Fitting a Nanobody to Ribonuclease VapC

How does a binder cover hydrocarbon and aromatic side chains while satisfying the amides and carboxylates among them? This largely helical site on ribonuclease VapC from Bacteroidota poses that problem. Every structure and every effect on binding here comes from computation, not experiment.

Target: MSDERVLVDTNVLIHQINGDAAIEKLLQGKKVHISFITEVELLSFPGYTVEERAAVKAWLKEFVISDVNAGIKTIAIDLRSRYHLKLADAFVAATAAHWHIPLITQDKHFRKLKGEVELREV

Starting nanobody: QVQLQESGGGLVQAGGSLRLSCAASGNTSDIFIMGWYRQAPGKEREFVAGILSRYTFYADSVKGRFTISRDNAKNTVYLQMNSLKPEDTAVYYCAAGTFGRPSEYWGQGTQVTVSS

Here is the predicted structure of the unmutated complex.
């Protein structure tokens, strides 16, 4: 059996940490990807103690983090223009589209992208 | 709104043990990190222990003696305090942080008193 790759948004990660059983089961055995957007969001909180920031960094090493590249930028420009997406959402969707992997999300704003990205709504 | 309720504090002899609990209720789906702080009389509140996912971290003064754990099904964190010293006497506060945290939630505190 091949390992399935999935991309998750920040809210799905937070619910995984809280022990949501459906999310834990959905992600088990899969290679979990996140956009660089999610990494920036999680590490940019200015009030972390040294210990807290180190723990977040250690936790993020469990995921495959996709940095931006020219292909992702091209797709993000297209999706943002055609669907009027917020910049962060455009990069998340473009990352999933670029790598041809499903986006797991609880955010209804991605529904308009069903022809562009494989969505798995939770 | 997240509410945090500590329990398990009390009076204990030096060398003894206590287990503190912190139950989270309300809109808990956004909780990202949880932990314990303490404040002794005349001192500033200080970090004791924290947990994020499976990662635990501790102040140097309690390493090897205190253990934090979390029961996700109950939205509850625990602080197992072993080999207690008079210097551990303080009000212990549970804290929770949400992602992007413009507000940090705190419990009311529970008194721990360690006598010699």
């Amino acid at each position: 059996m091949s390992d399935e790759r999935v991309l998750v948004d920040t809210n799905v990660l937070i619910h995984q940490i809280n022990g949501d059983a459906a999310i834990e089961k959905l992600l088990q055995g899969k290679k979990v990807h996140i956009s660089f957007i999610t990494e920036v969001e999680l590490l940019s909180f200015p009030g972390y103690t040294v210990e807290e920031r180190a723990a977040v960094k250690a936790w993020l090493k469990e995921f495959v983090i996709s940095d931006v590249n020219a292909g992702i930028k091209t797709i993000a420009i297209d999706l943002r223009s055609r669907y009027h997406l917020k910049l962060a959402d455009a990069f998340v969707a473009a990352t999933a589209a670029h790598w041809h992997i499903p986006l797991i999300t609880q955010d209804k704003h991605f529904r308009k992208l069903k022809g562009e990205v494989e969505l798995r709504e939770v | 709104q997240v509410q945090l309720q500590e329990s398990g504090g009390g009076l204990v002899q030096a060398g003894g043990s206590l287990r503190l609990s912190c139950a989270a209720s309300g809109n808990t789906s956004d909780i990202f990190i949880m932990g314990w702080y303490r404040q002794a009389p005349g001192k500033e509140r200080e970090f004791v222990a924290g947990i994020l996912s499976r990662y635990t971290f501790y102040a140097d003064s309690v390493k090897g003696r205190f253990t934090i754990s979390r029961d996700n099904a109950k939205n509850t964190v625990y602080l197992q305090m072993n080999s207690l010293k008079p210097e551990d006497t303080a009000v212990y506060y549970c804290a929770a942080g949400t992602f992007g945290r413009p507000s940090e939630y705190w419990g009311q505190g529970t008194q721990v008193t360690v006598s010699s």

Numbering runs sequentially along each chain. Each trial alters the template, the best design so far. Substituted residues belong to the binder, and the partners they contact to the target.

Problem 1. Tyrosine goes in place of Phe32, which touches Ile14, Ile17, Leu42, Tyr48, Val56 and Trp59, and phenylalanine in place of Tyr55, which hydrogen-bonds to Ala58 and Glu62. Determine whether predicted binding matches, exceeds or falls short of the template's.

Solution. It falls far short. No reliable pose emerges, leaving the cause open.

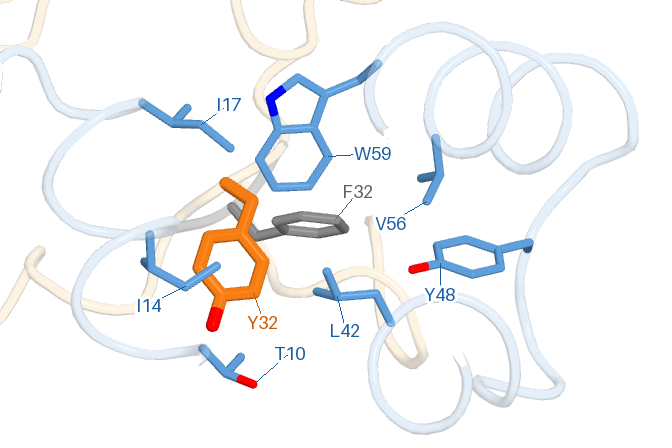
Tyrosine in place of Phe32, overlaid on the earlier pose near Ile14 and Tyr48, with the old side chain gray, the new orange and target residues blue. Throughout, dashed lines are the polar contacts of just the one model drawn; only those that persist from model to model count as bonds in the text.

Problem 2. What verdict would you give glutamine in place of Ser29, whose backbone bonds to Asn18, with arginine in place of Phe57, which lies against Glu51, Glu52 and Ala55?

Solution. Very unfavourable; predicted binding plunges. The pose is uncertain, despite the acids available to arginine.

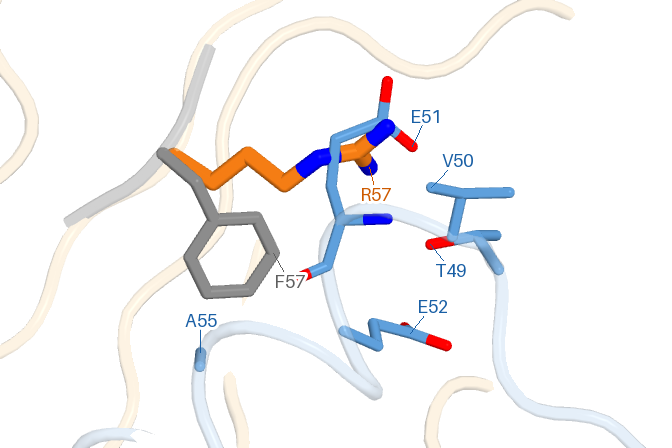
Arginine in place of Phe57, overlaid on the earlier pose near Glu51 and Glu52.

Problem 3. With phenylalanine in place of Ser53, which touches Ile17, and asparagine in place of Phe57, would predicted binding be weaker or stronger?

Solution. Much weaker, again without a dependable pose. Losing the ring at 57 is a shared suspect.

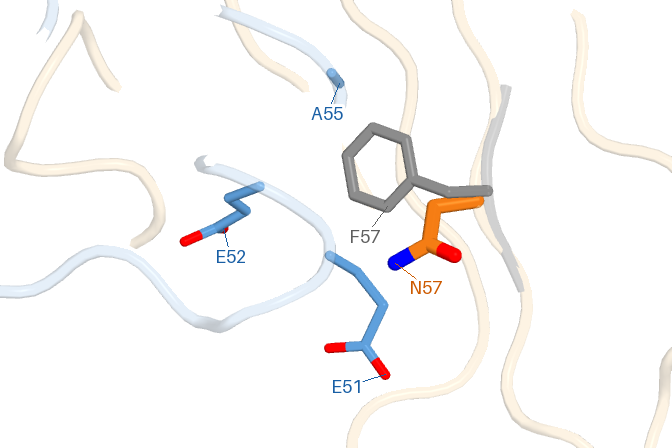
Asparagine in place of Phe57, overlaid on the earlier pose near Glu51, Glu52 and Ala55.

Problem 4. Make a call on asparagine in place of Asp30, which grazes Ile14 and Asn18, with arginine in place of Ser53, beside Ile17: keep, cut or indifferent?

Solution. Cut; predicted binding worsens. Arg53 bonds to Gln16 and Glu24, but binder Thr28 loses Asn18 and binder Phe99 loses Glu41, perhaps outweighing the gain.

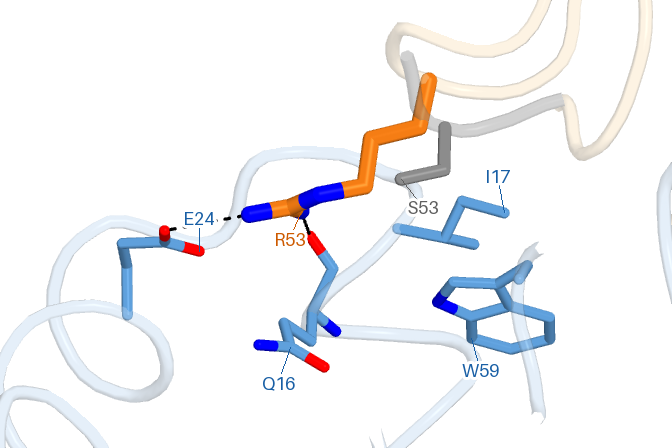
Arginine in place of Ser53, with Gln16, Ile17 and Glu24.

Problem 5. Take asparagine in place of Phe57 and isoleucine in place of Arg101, which brushes Phe45. Determine how predicted binding compares.

Solution. It falls far short, with no trustworthy pose. Suspicion of position 57 grows.

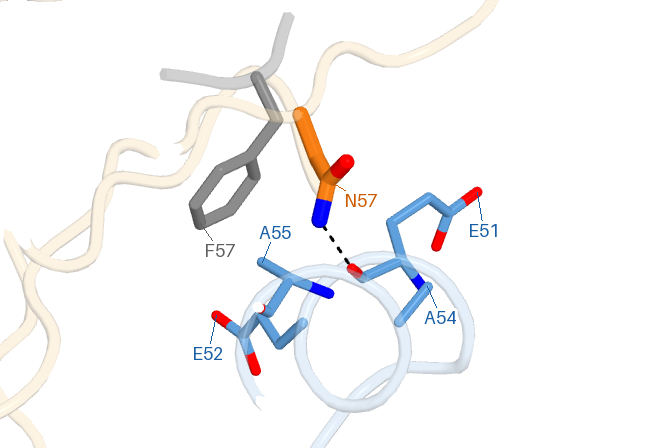
Asparagine in place of Phe57, with Glu51, Glu52 and Ala55.

Problem 6. What is your verdict on arginine in place of Tyr55, which contacts Ala58, Trp59 and Glu62, with tyrosine in place of Glu104, which has no steady partner?

Solution. Very favourable; predicted binding rises sharply, and this becomes the template. Arg55 takes over the Glu62 salt bridge from binder Arg54. Tyr104 meets Phe45 and hydrogen-bonds to Glu52, while binder Tyr37 and Phe47 reach Thr49. Both substitutions plausibly suit this acidic surface; neither is tested alone.

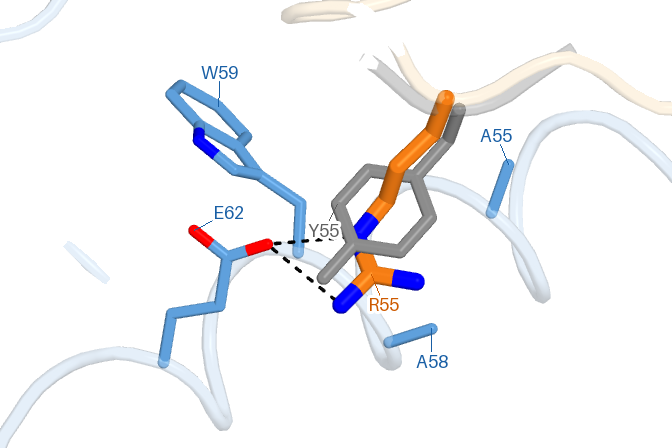
Arginine in place of Tyr55, with Ala58, Trp59 and Glu62.

Problem 7. Consider aspartate in place of Ile31, whose backbone bonds to Asn18, and tyrosine in place of Phe32, now against Ile14, Phe45 and Tyr48. Weaker or stronger?

Solution. Predicted to be much weaker. Burying a carboxylate may be costly, but no credible pose shows this.

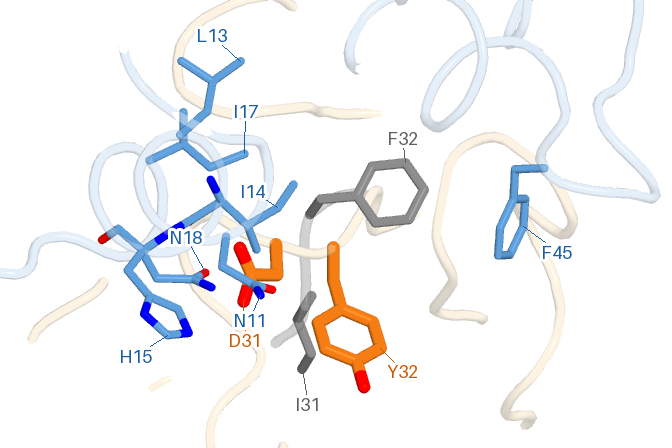
Aspartate and tyrosine in place of Ile31 and Phe32, overlaid on the earlier pose near Ile14 and Asn18.

Problem 8. Keep, cut or indifferent: methionine in place of Phe57, over Glu51, Glu52 and Ala55?

Solution. Indifferent; predicted binding is flat, and Phe57 stays. Methionine covers the same residues, suggesting that nonpolar bulk matters more than aromaticity.

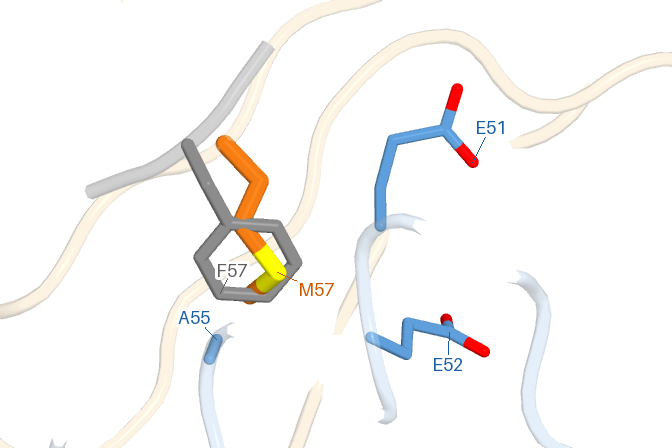
Methionine in place of Phe57, with Glu51, Glu52 and Ala55.

Problem 9. Determine whether aspartate in place of Pro102, which skims Pro46, matches, exceeds or falls short of the template.

Solution. Its predicted binding exceeds the template's, so Asp102 is carried forward. It rests against Pro46; a more flexible backbone may let the loop settle closer.

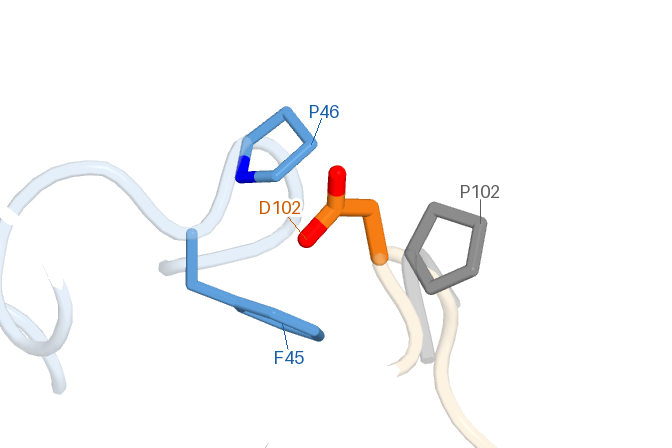
Aspartate in place of Pro102, with Phe45 and Pro46.

Problem 10. What verdict suits tyrosine in place of Phe32, against Ile14 and Tyr48, with isoleucine in place of Gly97, which lacks steady contact?

Solution. Favourable; predicted binding rises, and both enter the template. Tyr32 adds Leu42 and a hydrogen bond to Tyr48, while Ile97 fills space beside Phe45 and Tyr48. Credit cannot be divided, but Tyr32's earlier setbacks apparently depended on context.

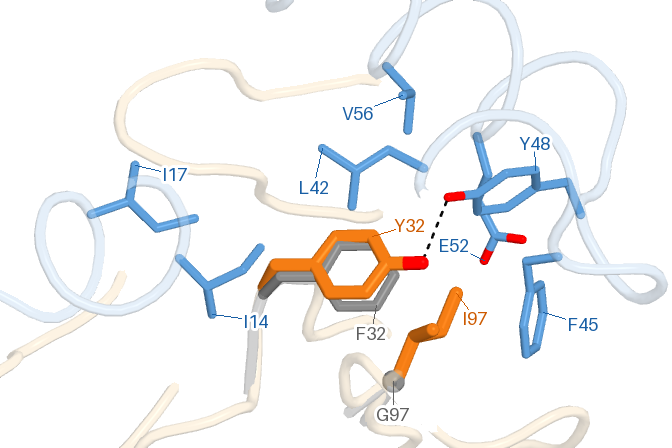
Tyrosine and isoleucine in place of Phe32 and Gly97, with Leu42, Phe45 and Tyr48.

Problem 11. Try phenylalanine in place of Leu52, against Ala55, Val56 and Trp59, and valine in place of Ile97, against Phe45 and Tyr48. Weaker or stronger?

Solution. Much weaker, the prediction says. Phe52 adds Ile17, but Val97 misses Tyr48, and binder Arg55 loses its bond to Ala58. Crowding at 52 or underfilling at 97 could be responsible.

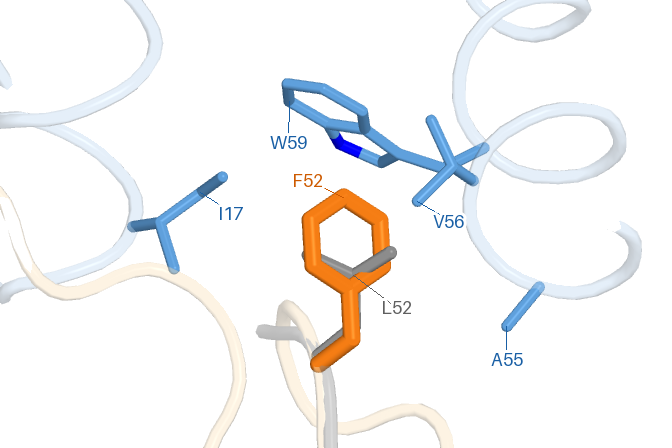
Phenylalanine in place of Leu52, with Ile17, Val56 and Trp59.

Problem 12. Give a call on leucine in place of Tyr32, bonded to Tyr48, with phenylalanine in place of Arg55, paired with Glu62.

Solution. Indifferent; predicted binding holds, as does the template. Leu32 reaches Trp59, Phe55 lies on Ala58, Trp59 and Glu62, and binder Arg54 regains the salt bridge, possibly compensating for lost bonds.

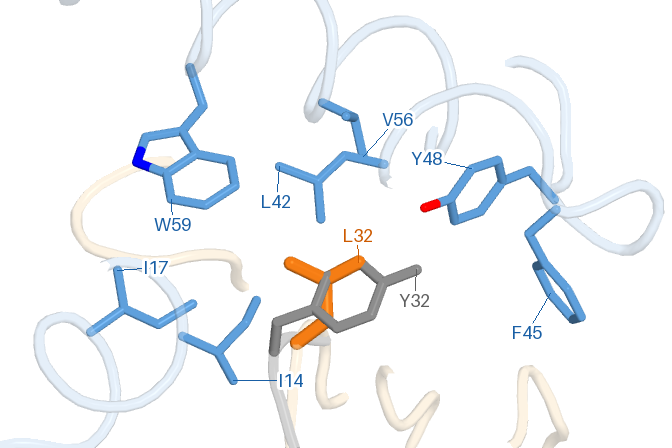
Leucine in place of Tyr32, with Ile14, Leu42, Tyr48 and Trp59.

Problem 13. Put arginine in place of Ser29, whose backbone bonds to His15 and Asn18, and tyrosine in place of Phe99, against Thr10, Asn11 and Glu41. Determine the effect.

Solution. The variant retains the template's predicted binding and is not adopted. Arg29 pairs with Asp20 and Tyr99 bonds to Glu41, perhaps only repaying the cost of displacing water.

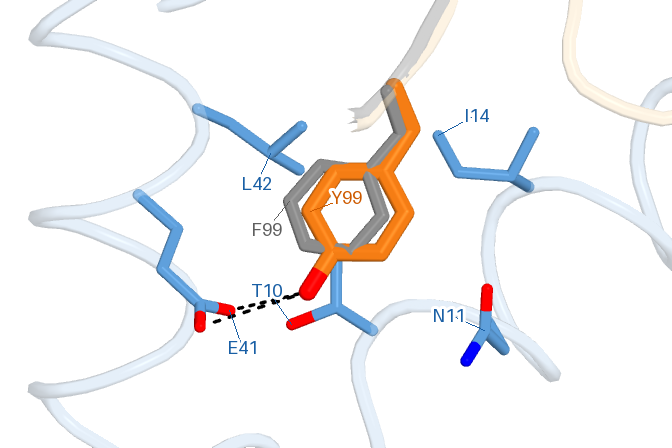
Tyrosine in place of Phe99, with Thr10, Asn11 and Glu41.

Problem 14. Your verdict on tyrosine in place of Phe57, over Glu51, Glu52 and Ala55, with glycine in place of Phe99, beside Thr10, Asn11 and Glu41?

Solution. Unfavourable; predicted binding drops. Tyr57 keeps all its partners while Gly99 merely grazes Ile14, so the missing ring is the likelier cause.

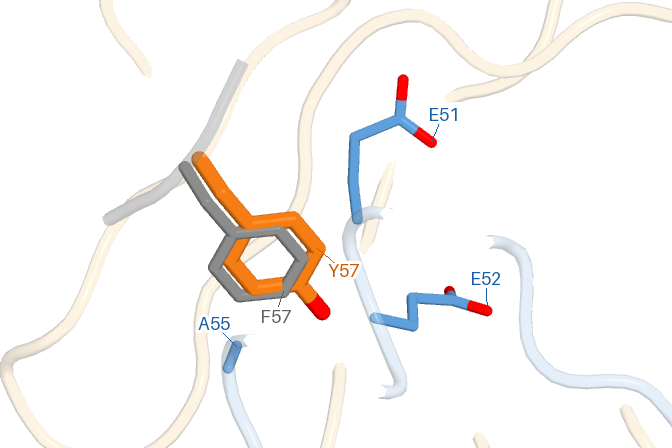
Tyrosine in place of Phe57, with Glu51, Glu52 and Ala55.

Problem 15. Would serine in place of Asp30, bonded to His15, with asparagine in place of Phe57, weaken or strengthen predicted binding?

Solution. Weaken it. Ser30 loses His15 and Asn57 only brushes Glu51; both shorter side chains seem to leave gaps.

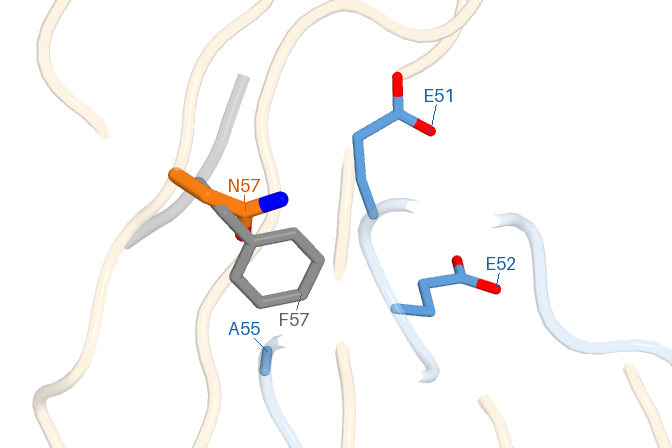
Asparagine in place of Phe57, with Glu51, Glu52 and Ala55.

Problem 16. Keep, cut or indifferent: asparagine in place of Phe57, with proline in place of Asp102, which rests on Pro46?

Solution. Cut; predicted binding worsens greatly. Asn57 scarcely reaches Ala55 and Pro102 makes no steady contact, probably compounding two losses.

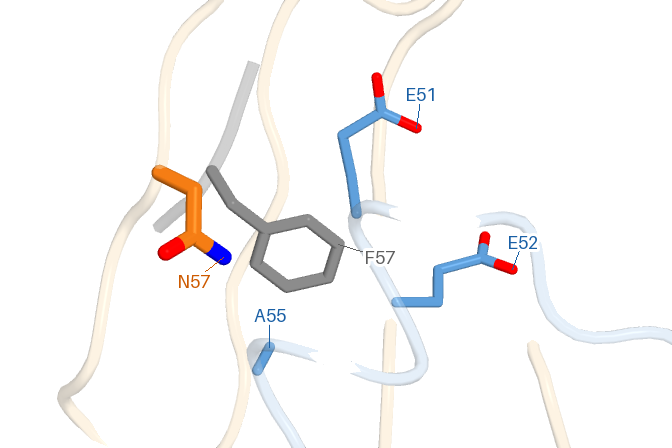
Asparagine in place of Phe57, beside Glu51, Glu52 and Ala55.

Problem 17. Determine how the template compares with a variant carrying tyrosine in place of Leu52, against Ala55, Val56 and Trp59, and lysine in place of Ser103, which grazes Phe45.

Solution. The variant's predicted binding falls far short. Lys103 still only grazes Phe45. Tyr52 bonds to Ala55's backbone but loses Val56, and binder Arg55 leaves Ala58. As in trial 11, a ring here may crowd its neighbours.

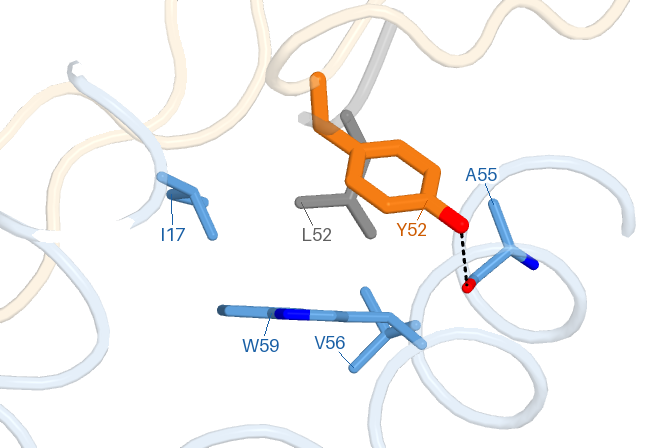
Tyrosine in place of Leu52, with Ala55, Val56 and Trp59.

Problem 18. What verdict goes to threonine in place of Ile31, backbone-bonded to Asn18, with histidine in place of Tyr32, against Ile14, Leu42 and Tyr48?

Solution. Unfavourable; predicted binding declines. Hydrogen bonds to Asn18 and Tyr48 survive, but His32 loses its packing against Leu42 and Tyr48, suggesting that nonpolar coverage counts for more.

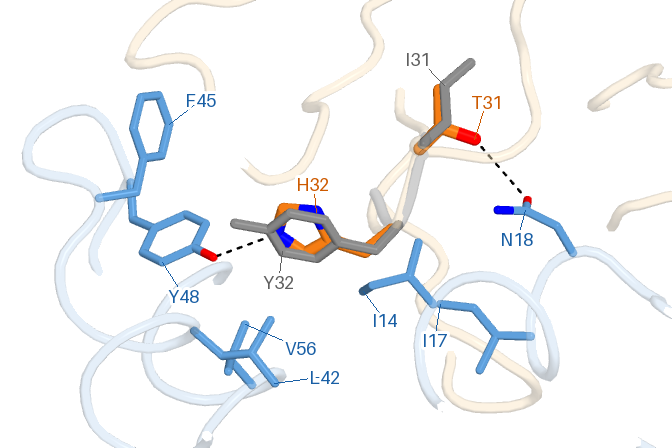
Threonine and histidine in place of Ile31 and Tyr32, with Ile14, Asn18 and Tyr48.

The best design is trial 10's, carrying Tyr32, Arg55, Ile97, Asp102 and Tyr104. Its modelled interface is confident, and its predicted binding far exceeds the starting nanobody's.

Final nanobody: QVQLQESGGGLVQAGGSLRLSCAASGNTSDIYIMGWYRQAPGKEREFVAGILSRRTFYADSVKGRFTISRDNAKNTVYLQMNSLKPEDTAVYYCAAITFGRDSYYWGQGTQVTVSS

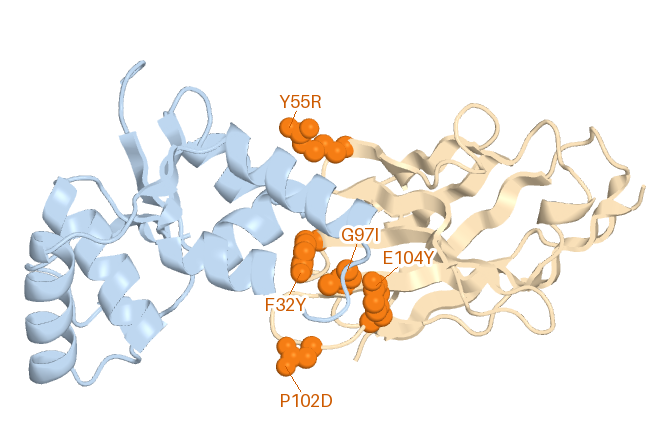
The final complex, target pale blue and binder pale orange, with changed side chains as orange spheres.

What does this target want? The predictions favour nonpolar bulk at binder positions 32 and 97, around target Ile14, Leu42, Phe45 and Tyr48; leucine at 52; phenylalanine or methionine at 57; and a ring at 99. They favour an arginine, at 54 or 55, meeting target Glu62, aspartate at 102 against Pro46, and tyrosine at 104 reaching Phe45 and Glu52. Binder residues 29 to 31 supply hydrogen bonds to target His15 and Asn18.

Though the evidence comes mostly from paired substitutions, the predictions discourage rings at 52, asparagine or arginine at 57, glycine at 99, proline at 102, and trading close packing for extra polar bonds.